Fitting a nanobody to 5-hydroxyisourate hydrolase

A protein face that mixes charged and greasy side chains poses a chemical problem: a binder must cover the hydrocarbon without stripping water from charges it cannot partner. Here a nanobody meets such a face, built mostly of strands, on 5-hydroxyisourate hydrolase from Actinocorallia (possibly one domain of the enzyme). Every structure and outcome below is a computed prediction, not a laboratory finding.

Target sequence: MSITIKVVDTVQGRPARDIPARLDAYDGTTWGPVGEDVTDAAGRIAFDAPGDGPFRARLGVGQYFRSAFPEVQVIFDPAAGRSLHVHIAPHAYSAAVVAE

Starting nanobody: QVQLQESGGGLVQPGGSLRLSCAASGFTFRILFMGWFRQAPGKEREFVAASSMFSGLTNYADSVKGRFTISTDNAKNTVYLQMNSLNSGDTAVYYCAATRSGKYGVVSPEQYAYWGQGTQVTVSS

The predicted pose of the binder on its target:
């Protein structure tokens, strides 16, 4: 299935580009890697992921801001939506799963 | 301005070991993958190993699996290749390579934007 991650820089009000991310899929016992990429100019990454999840997104936010969060990890169920929207600031973040 | 500098090559007997290092400098952007390719005389450059500088995920050519280990020092933008159980088929110039983006399993030379000058590894008969 297609899983999309979008990252927004809430301090500047624009897409956060060049953020590294890894997607993992749970196989019932352990987490296996699906892929790695960096966010594009629109702040997006797309993965072609096997199975029905859950998935774990690992975002290197500390590489974008000098942040309280070196990494942000979000575990989510793709039944609730296949698009993960993450808004970041140096000391805060929010994550929402969006049905698309 | 972007530079990759290899070190650690040399002459070694069959069954011996070497450790290669590659340090990256002059980058104003994030590097996602660093890796190693090799080229023997008269042959095409071939993939050896690569590592993510973010997650530490690794990929190896089948011909080196179990014998070579790639590792990283992300704070120094440095990648290492520990080469064990060397044989004459490992004789080549070893090149460090880097890219700012790429798909999982980055094995094609065309996916790497930055290259070192190479270091010679010779396994004596």
């Amino acid at each position: 299935m297609s899983i999309t991650i979008k990252v927004v820089d809430t301090v500047q009000g624009r897409p956060a580009r060049d953020i590294p991310a890894r997607l993992d899929a749970y196989d019932g016992t352990t987490w296996g890697p699906v892929g790695e990429d960096v966010t594009d100019a629109a702040g997006r990454i797309a993965f072609d992921a096997p199975g029905d999840g859950p998935f774990r997104a690992r975002l290197g936010v500390g590489q974008y801001f000098r942040s309280a969060f070196p990494e942000v990890q979000v575990i989510f169920d793709p039944a609730a939506g296949r698009s993960l929207h993450v808004h970041i600031a140096p000391h805060a973040y929010s994550a929402a799963v969006v049905a698309e | 301005q972007v530079q990759l500098q290899e070190s650690g090559g040399g002459l070694v007997q069959p069954g011996g070991s070497l450790r290669l290092s590659c340090a990256a400098s002059g980058f104003t952007f994030r590097i996602l993958f660093m890796g190693w390719f090799r080229q023997a005389p008269g042959k095409e450059r071939e993939f050896v190993a690569a590592s993510s500088m973010f997650s530490g995920l690794t990929n190896y050519a089948d011909s080196v699996k179990g014998r070579f280990t790639i590792s990283t020092d992300n704070a120094k933008n440095t990648v290492y290749l520990q080469m064990n159980s060397l044989n004459s088929g490992d004789t080549a110039v070893y090149y460090c390579a880097a890219t700012r983006s790429g798909k999982y399993g980055v094995v094609s030379p065309e996916q790497y934007a930055y290259w070192g000058q190479g270091t010679q590894v010779t396994v004596s008969s």

Residues are numbered sequentially along each chain, not by an antibody scheme. Each round mutates the parent, the best nanobody so far, in its binding loops, CDR1 to CDR3.

1. Q: What do two tyrosines, R30Y in CDR1 and S55Y in CDR2, do? A: The variant is predicted to bind far more weakly. In the parent, Arg30 lies against target Pro20 and hydrogen-bonds to target Gln63, while Ser55 hydrogen-bonds to target Glu36. The variant cannot be placed reliably; a ring may be too bulky for the serine's spot.

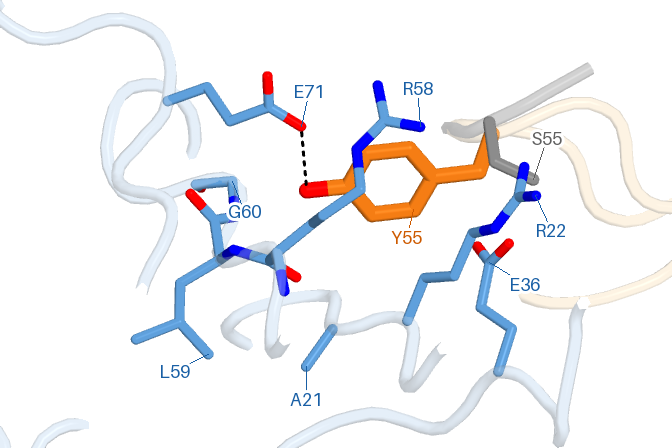
S55Y near target Arg22, Glu36 and Arg58, with the old side chain gray, the new one orange and target residues blue. Here and below, any dashes link polar atoms that lie close in one sampled model; the text follows the consensus of the predictions, so the two can differ.

2. Q: How does CDR3 take R100Y and S101Y? A: Predicted affinity is much lower. Arg100 forms a salt bridge with target Asp18, and Ser101 grazes target Asp37 and Val38. Tyrosine cannot replace that positive charge, which may be why no convincing complex emerges.

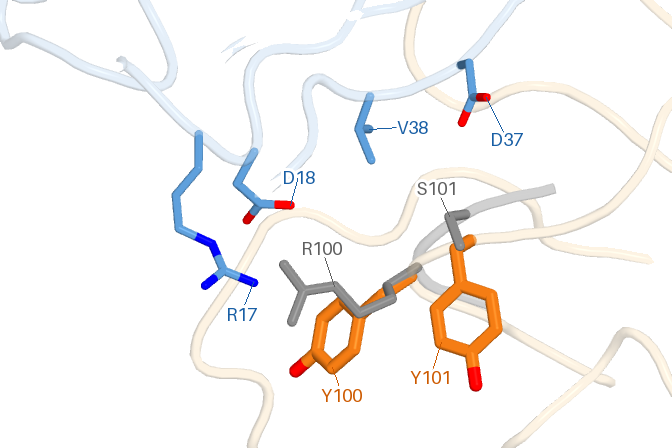
R100Y and S101Y, overlaid on the parent's pose, near target Asp18, Asp37 and Val38.

3. Q: What about R30S with L57R in CDR2? A: This pair comes out far behind in the prediction, with no dependable docking. Serine has little surface to offer target Pro20, and arginine puts a charge where Leu57 rests on target Pro33. Either could cost nonpolar contact.

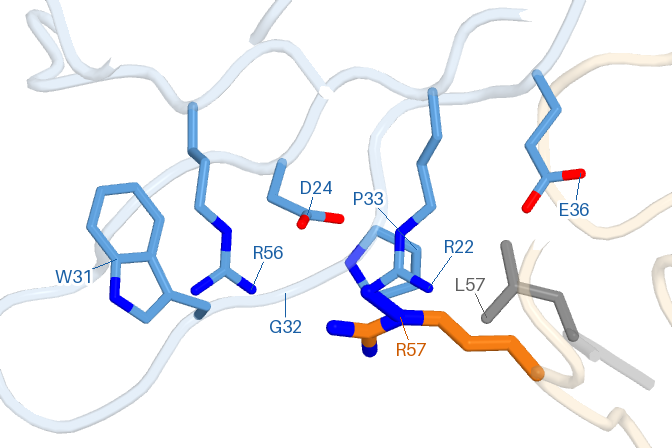
L57R near target Arg22, Trp31 and Pro33.

4. Q: Can two leucines turn polar, through L32H in CDR1 and L57N? A: The change is predicted to be very damaging. Leu32 leans on target Asp37 and Leu57 on target Pro33. The variant's position is uncertain, but polar groups cost more to bury than leucine, which may matter here.

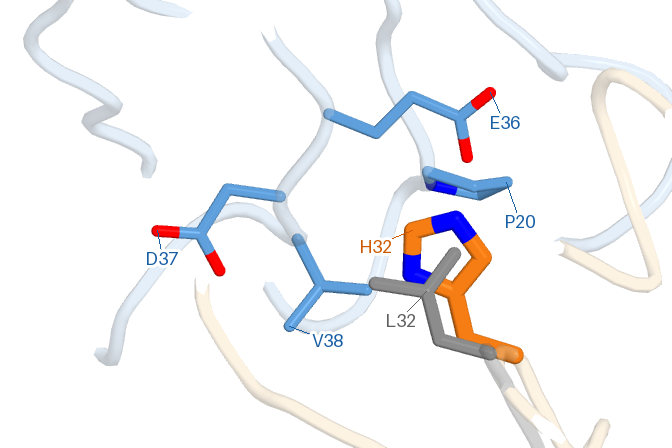
L32H, overlaid on the parent's pose, near target Glu36, Asp37 and Val38.

5. Q: How do R30T and S55L fare? A: Much weaker binding is predicted, without a settled pose. Threonine is far shorter than Arg30, and leucine lacks the hydroxyl that Ser55 offers target Glu36. Covering a carboxylate while removing its partner is usually costly.

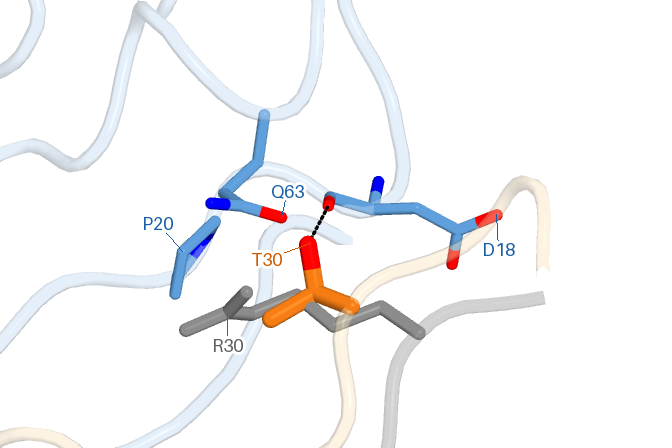
R30T near target Asp18, Pro20 and Gln63.

6. Q: What follows from R30L and F33Y, both in CDR1? A: They are predicted to be tolerated, about level with the parent, which is kept. Leu30 still touches target Gln63 but loses the hydrogen bond and the contact with target Pro20. Tyr33 only brushes target Glu36, where Phe33 packed. Arginine thus seems dispensable at 30.

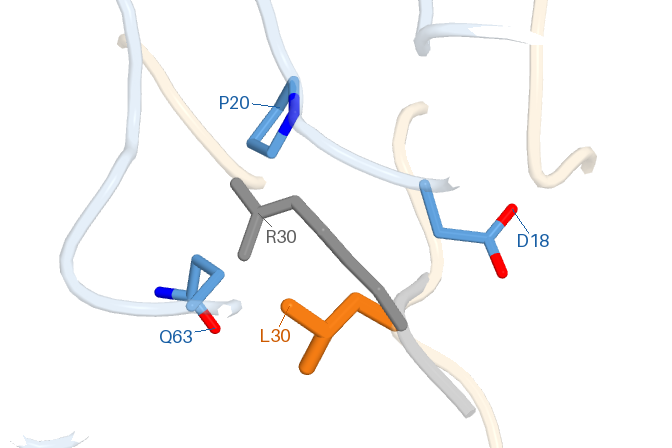
R30L near target Asp18, Pro20 and Gln63.

7. Q: What happens with S52G in CDR2 and Q111E in CDR3? A: Predicted affinity falls sharply, and the docking becomes unreliable. Glycine removes Ser52's hydrogen bond to target Glu36. Gln111 has no lasting target contact, so the serine is the likelier cause, though added negative charge could contribute.

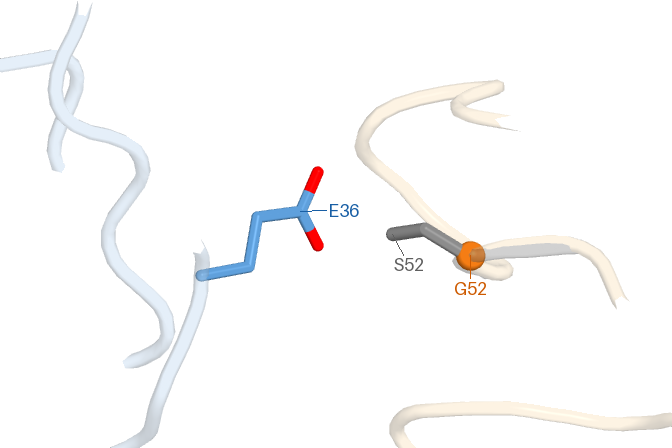
S52G, overlaid on the parent's pose, near target Glu36.

8. Q: And L32I together with S52Y? A: The prediction puts this variant far behind and gives it no clear placement. Isoleucine reshapes the side chain beside target Asp37. Tyrosine keeps a hydroxyl at 52, but probably holds it too far out to meet target Glu36 as serine does.

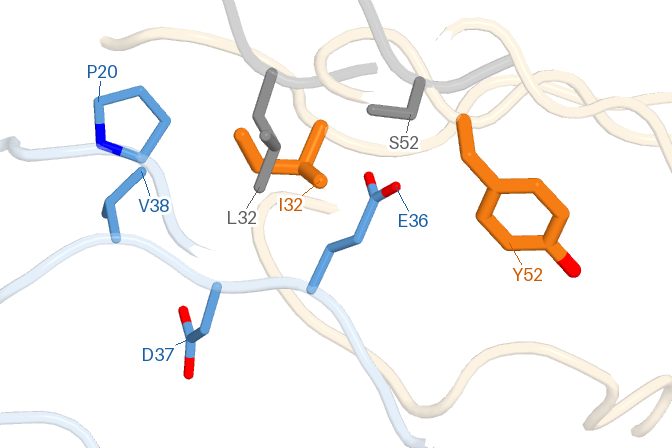
L32I and S52Y near target Pro20, Glu36, Asp37 and Val38.

9. Q: What is the effect of S55G with K103V in CDR3? A: The nanobody is predicted to bind much more weakly. Ser55's hydroxyl is gone, as is Lys103's charge at the fringe of target Glu36, and no trustworthy pose remains. Glycine adds no bulk, so crowding alone seems unlikely to explain the results at 55.

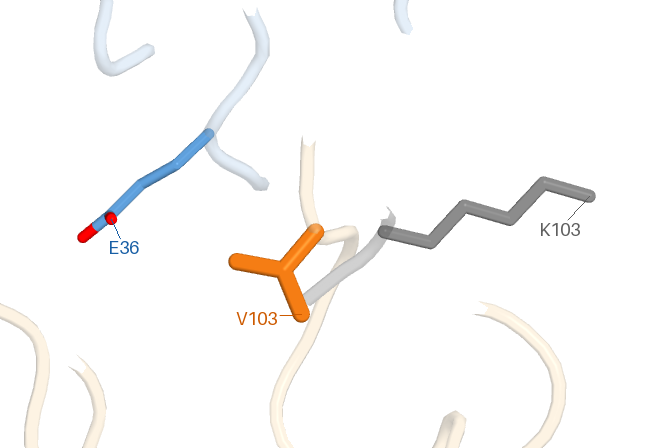
K103V near target Glu36.

10. Q: Where do R30I and S55D lead? A: They are predicted to be strongly damaging, leaving the binding geometry unresolved. Isoleucine gives up Arg30's hydrogen bond to target Gln63. Aspartate replaces a hydrogen-bond donor beside target Glu36 with a like charge, which should repel it.

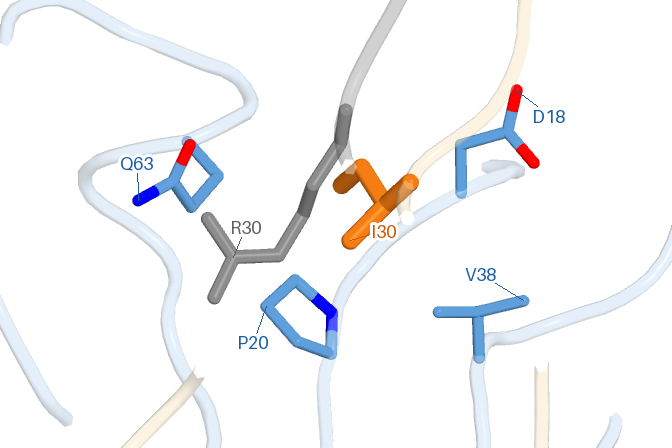
R30I near target Asp18, Pro20, Val38 and Gln63.

11. Q: What if R30I is paired with Y104Q in CDR3? A: This variant is predicted to bind far more tightly and becomes the parent. Ile30 nestles against target Asp18, Pro20, Val38 and Gln63, and its branched hydrocarbon plausibly suits the proline and valine. Gln104 loses Tyr104's contact with target Gly35, while Ser101 gains a hydrogen bond to target Asp37. Neither mutation can take sole credit, but suspicion for round 10 now falls on S55D.

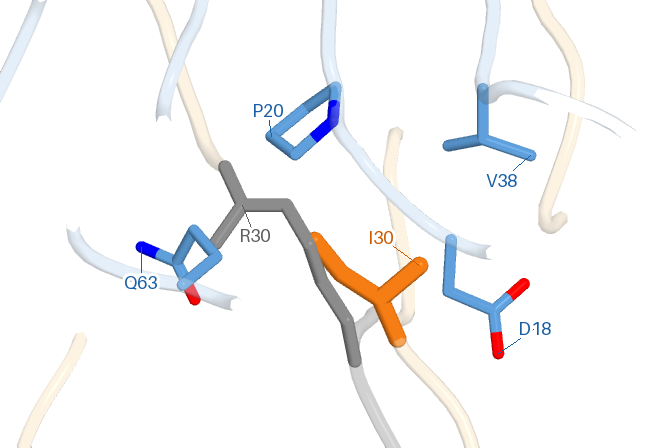
R30I among target Asp18, Pro20, Val38 and Gln63.

12. Q: How does the new parent respond to S52P and R100N? A: Its predicted affinity drops steeply, and no firm pose survives. Proline cannot donate Ser52's hydrogen bond to target Glu36. Asparagine escapes Arg100's like-charge encounter with target Arg17, but also forfeits the salt bridge to target Asp18.

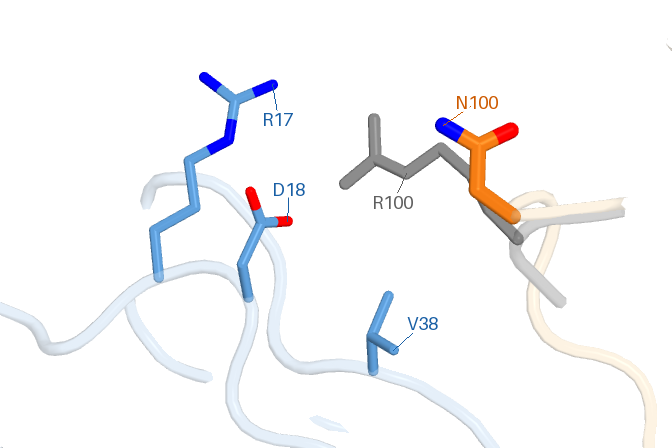
R100N, overlaid on the parent's pose, near target Arg17, Asp18 and Val38.

13. Q: What comes of S55Q and K103Y? A: They trail far behind in the prediction, with no credible docking. In this parent Lys103 forms a salt bridge with target Asp37, which tyrosine cannot. Glutamine can donate a hydrogen bond, but may be too long to take Ser55's place at target Glu36.

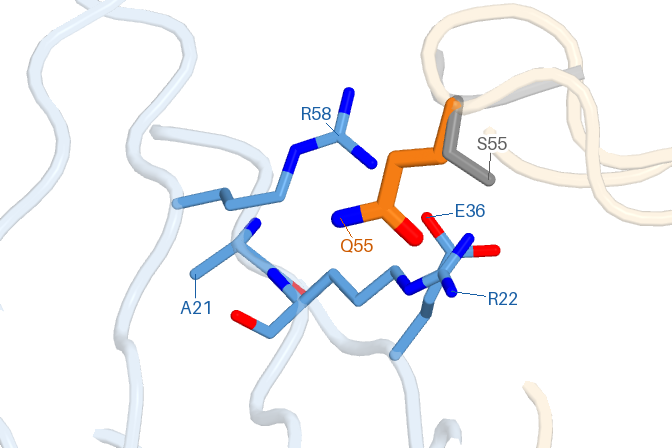
S55Q, overlaid on the parent's pose, near target Arg22, Glu36 and Arg58.

14. Q: What does F33Y do alongside G102P in CDR3? A: Predicted affinity is higher, and both mutations join the parent. Tyr33 packs against target Glu36 as Phe33 did. Pro102 loses Gly102's backbone hydrogen bond to that glutamate, and Ile30 leaves target Gln63. However, Arg100 now hydrogen-bonds to the backbone of target Thr39, and Gln104 reaches target Phe47 and hydrogen-bonds to the backbone of target Asp48. Proline may stiffen the loop in a useful shape, though its effect is not isolated.

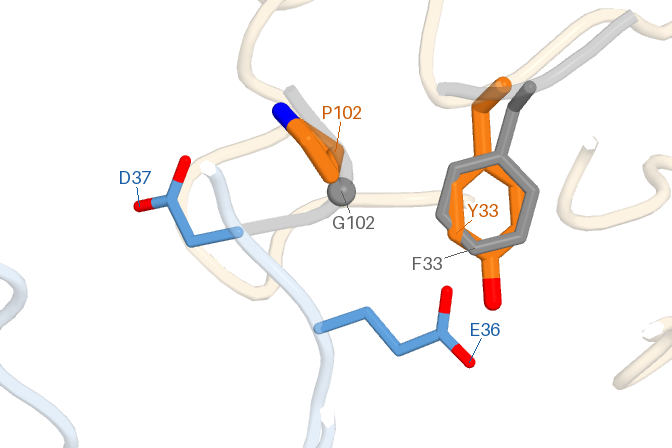
F33Y and G102P near target Glu36 and Asp37.

15. Q: How do Y33W and P102S at those same positions compare? A: Binding is predicted to be far weaker. Trp33 only skims target Glu36, Ser102 stays as marginal a contact as Pro102, and Gln104 slips off target Phe47. These small shifts hardly explain so large a drop; an oversized ring or a looser loop might.

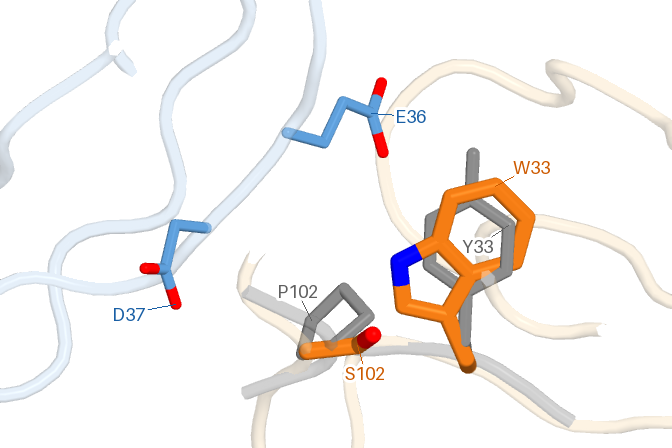
Y33W and P102S near target Glu36 and Asp37.

16. Q: What about L32H with F54L in CDR2? A: The pair is predicted to be highly damaging, and the complex is poorly defined. In the parent, Leu32 spans target Glu36, Asp37 and Val38, while Phe54 covers target Pro20, Ala21, Arg58 and Gly60. Leucine may underfill the ring's place, but L32H also featured in round 4 and could be responsible.

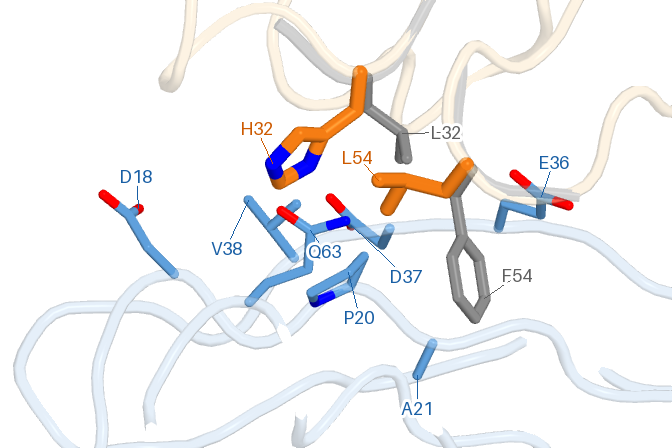
F54L and L32H, overlaid on the parent's pose, near target Pro20, Ala21, Asp37 and Val38.

17. Q: Can the CDR2 serines carry charges, as S52K and S55D? A: The variant lands far behind in the prediction, without a reliable pose. Both hydroxyls that bond to target Glu36 are removed. Lysine could in principle pair with glutamate, but its length and the neighboring aspartate probably work against that.

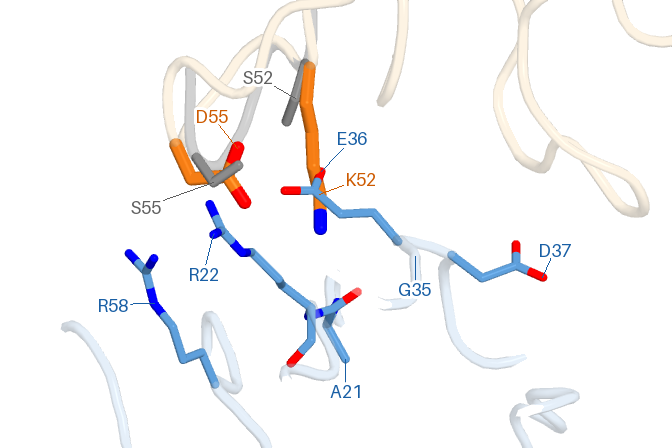
S52K and S55D, overlaid on the parent's pose, near target Arg22, Glu36 and Arg58.

18. Q: What results from L57D and R100W? A: Predicted affinity is far lower, and the docking is uncertain. Aspartate brings charge to Leu57's nonpolar contact with target Pro33. Tryptophan might cover target Val38 as Arg100 does, but cannot form its salt bridge with target Asp18.

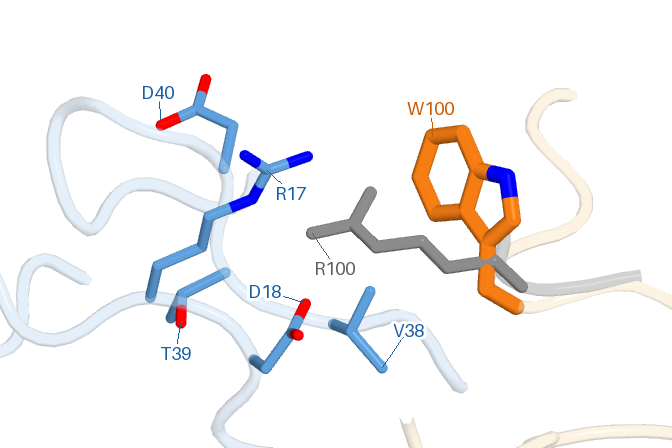
R100W, overlaid on the parent's pose, near target Asp18, Val38 and Thr39.

The best design overall is that of round 14, carrying R30I, F33Y, G102P and Y104Q. It is predicted to bind far more tightly than the start, although its modelled interface is only moderately certain.

Final nanobody: QVQLQESGGGLVQPGGSLRLSCAASGFTFIILYMGWFRQAPGKEREFVAASSMFSGLTNYADSVKGRFTISTDNAKNTVYLQMNSLNSGDTAVYYCAATRSPKQGVVSPEQYAYWGQGTQVTVSS

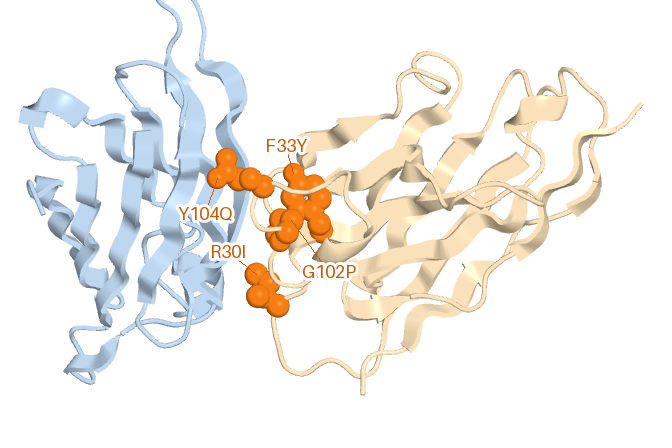
The whole final complex, with the target pale blue, the nanobody pale orange and side chains that differ from the start as orange spheres.

What does this target want? The predictions favor small hydroxyl donors, Ser52 and Ser55, at target Glu36, with Ser101 bonding to target Asp37 and Arg100 pairing with target Asp18. Around these they favor nonpolar cover: Ile30 on target Pro20 and Val38, Leu32 along the target strand from Glu36 to Val38, Phe54 over target Pro20 and Ala21, and Leu57 on target Pro33. Tyr33 rests on target Glu36, and a CDR3 containing Pro102 and Gln104 reaches target Phe47 and Asp48.

The predictions argue against replacing either CDR2 serine, removing the positive charge at 100 or 103, making 32 or 57 polar, and combining Trp33 with Ser102. Because every round changes two residues, these preferences remain inferences, best supported at 52, 55, 57 and 100, where several different replacements all accompany large predicted losses.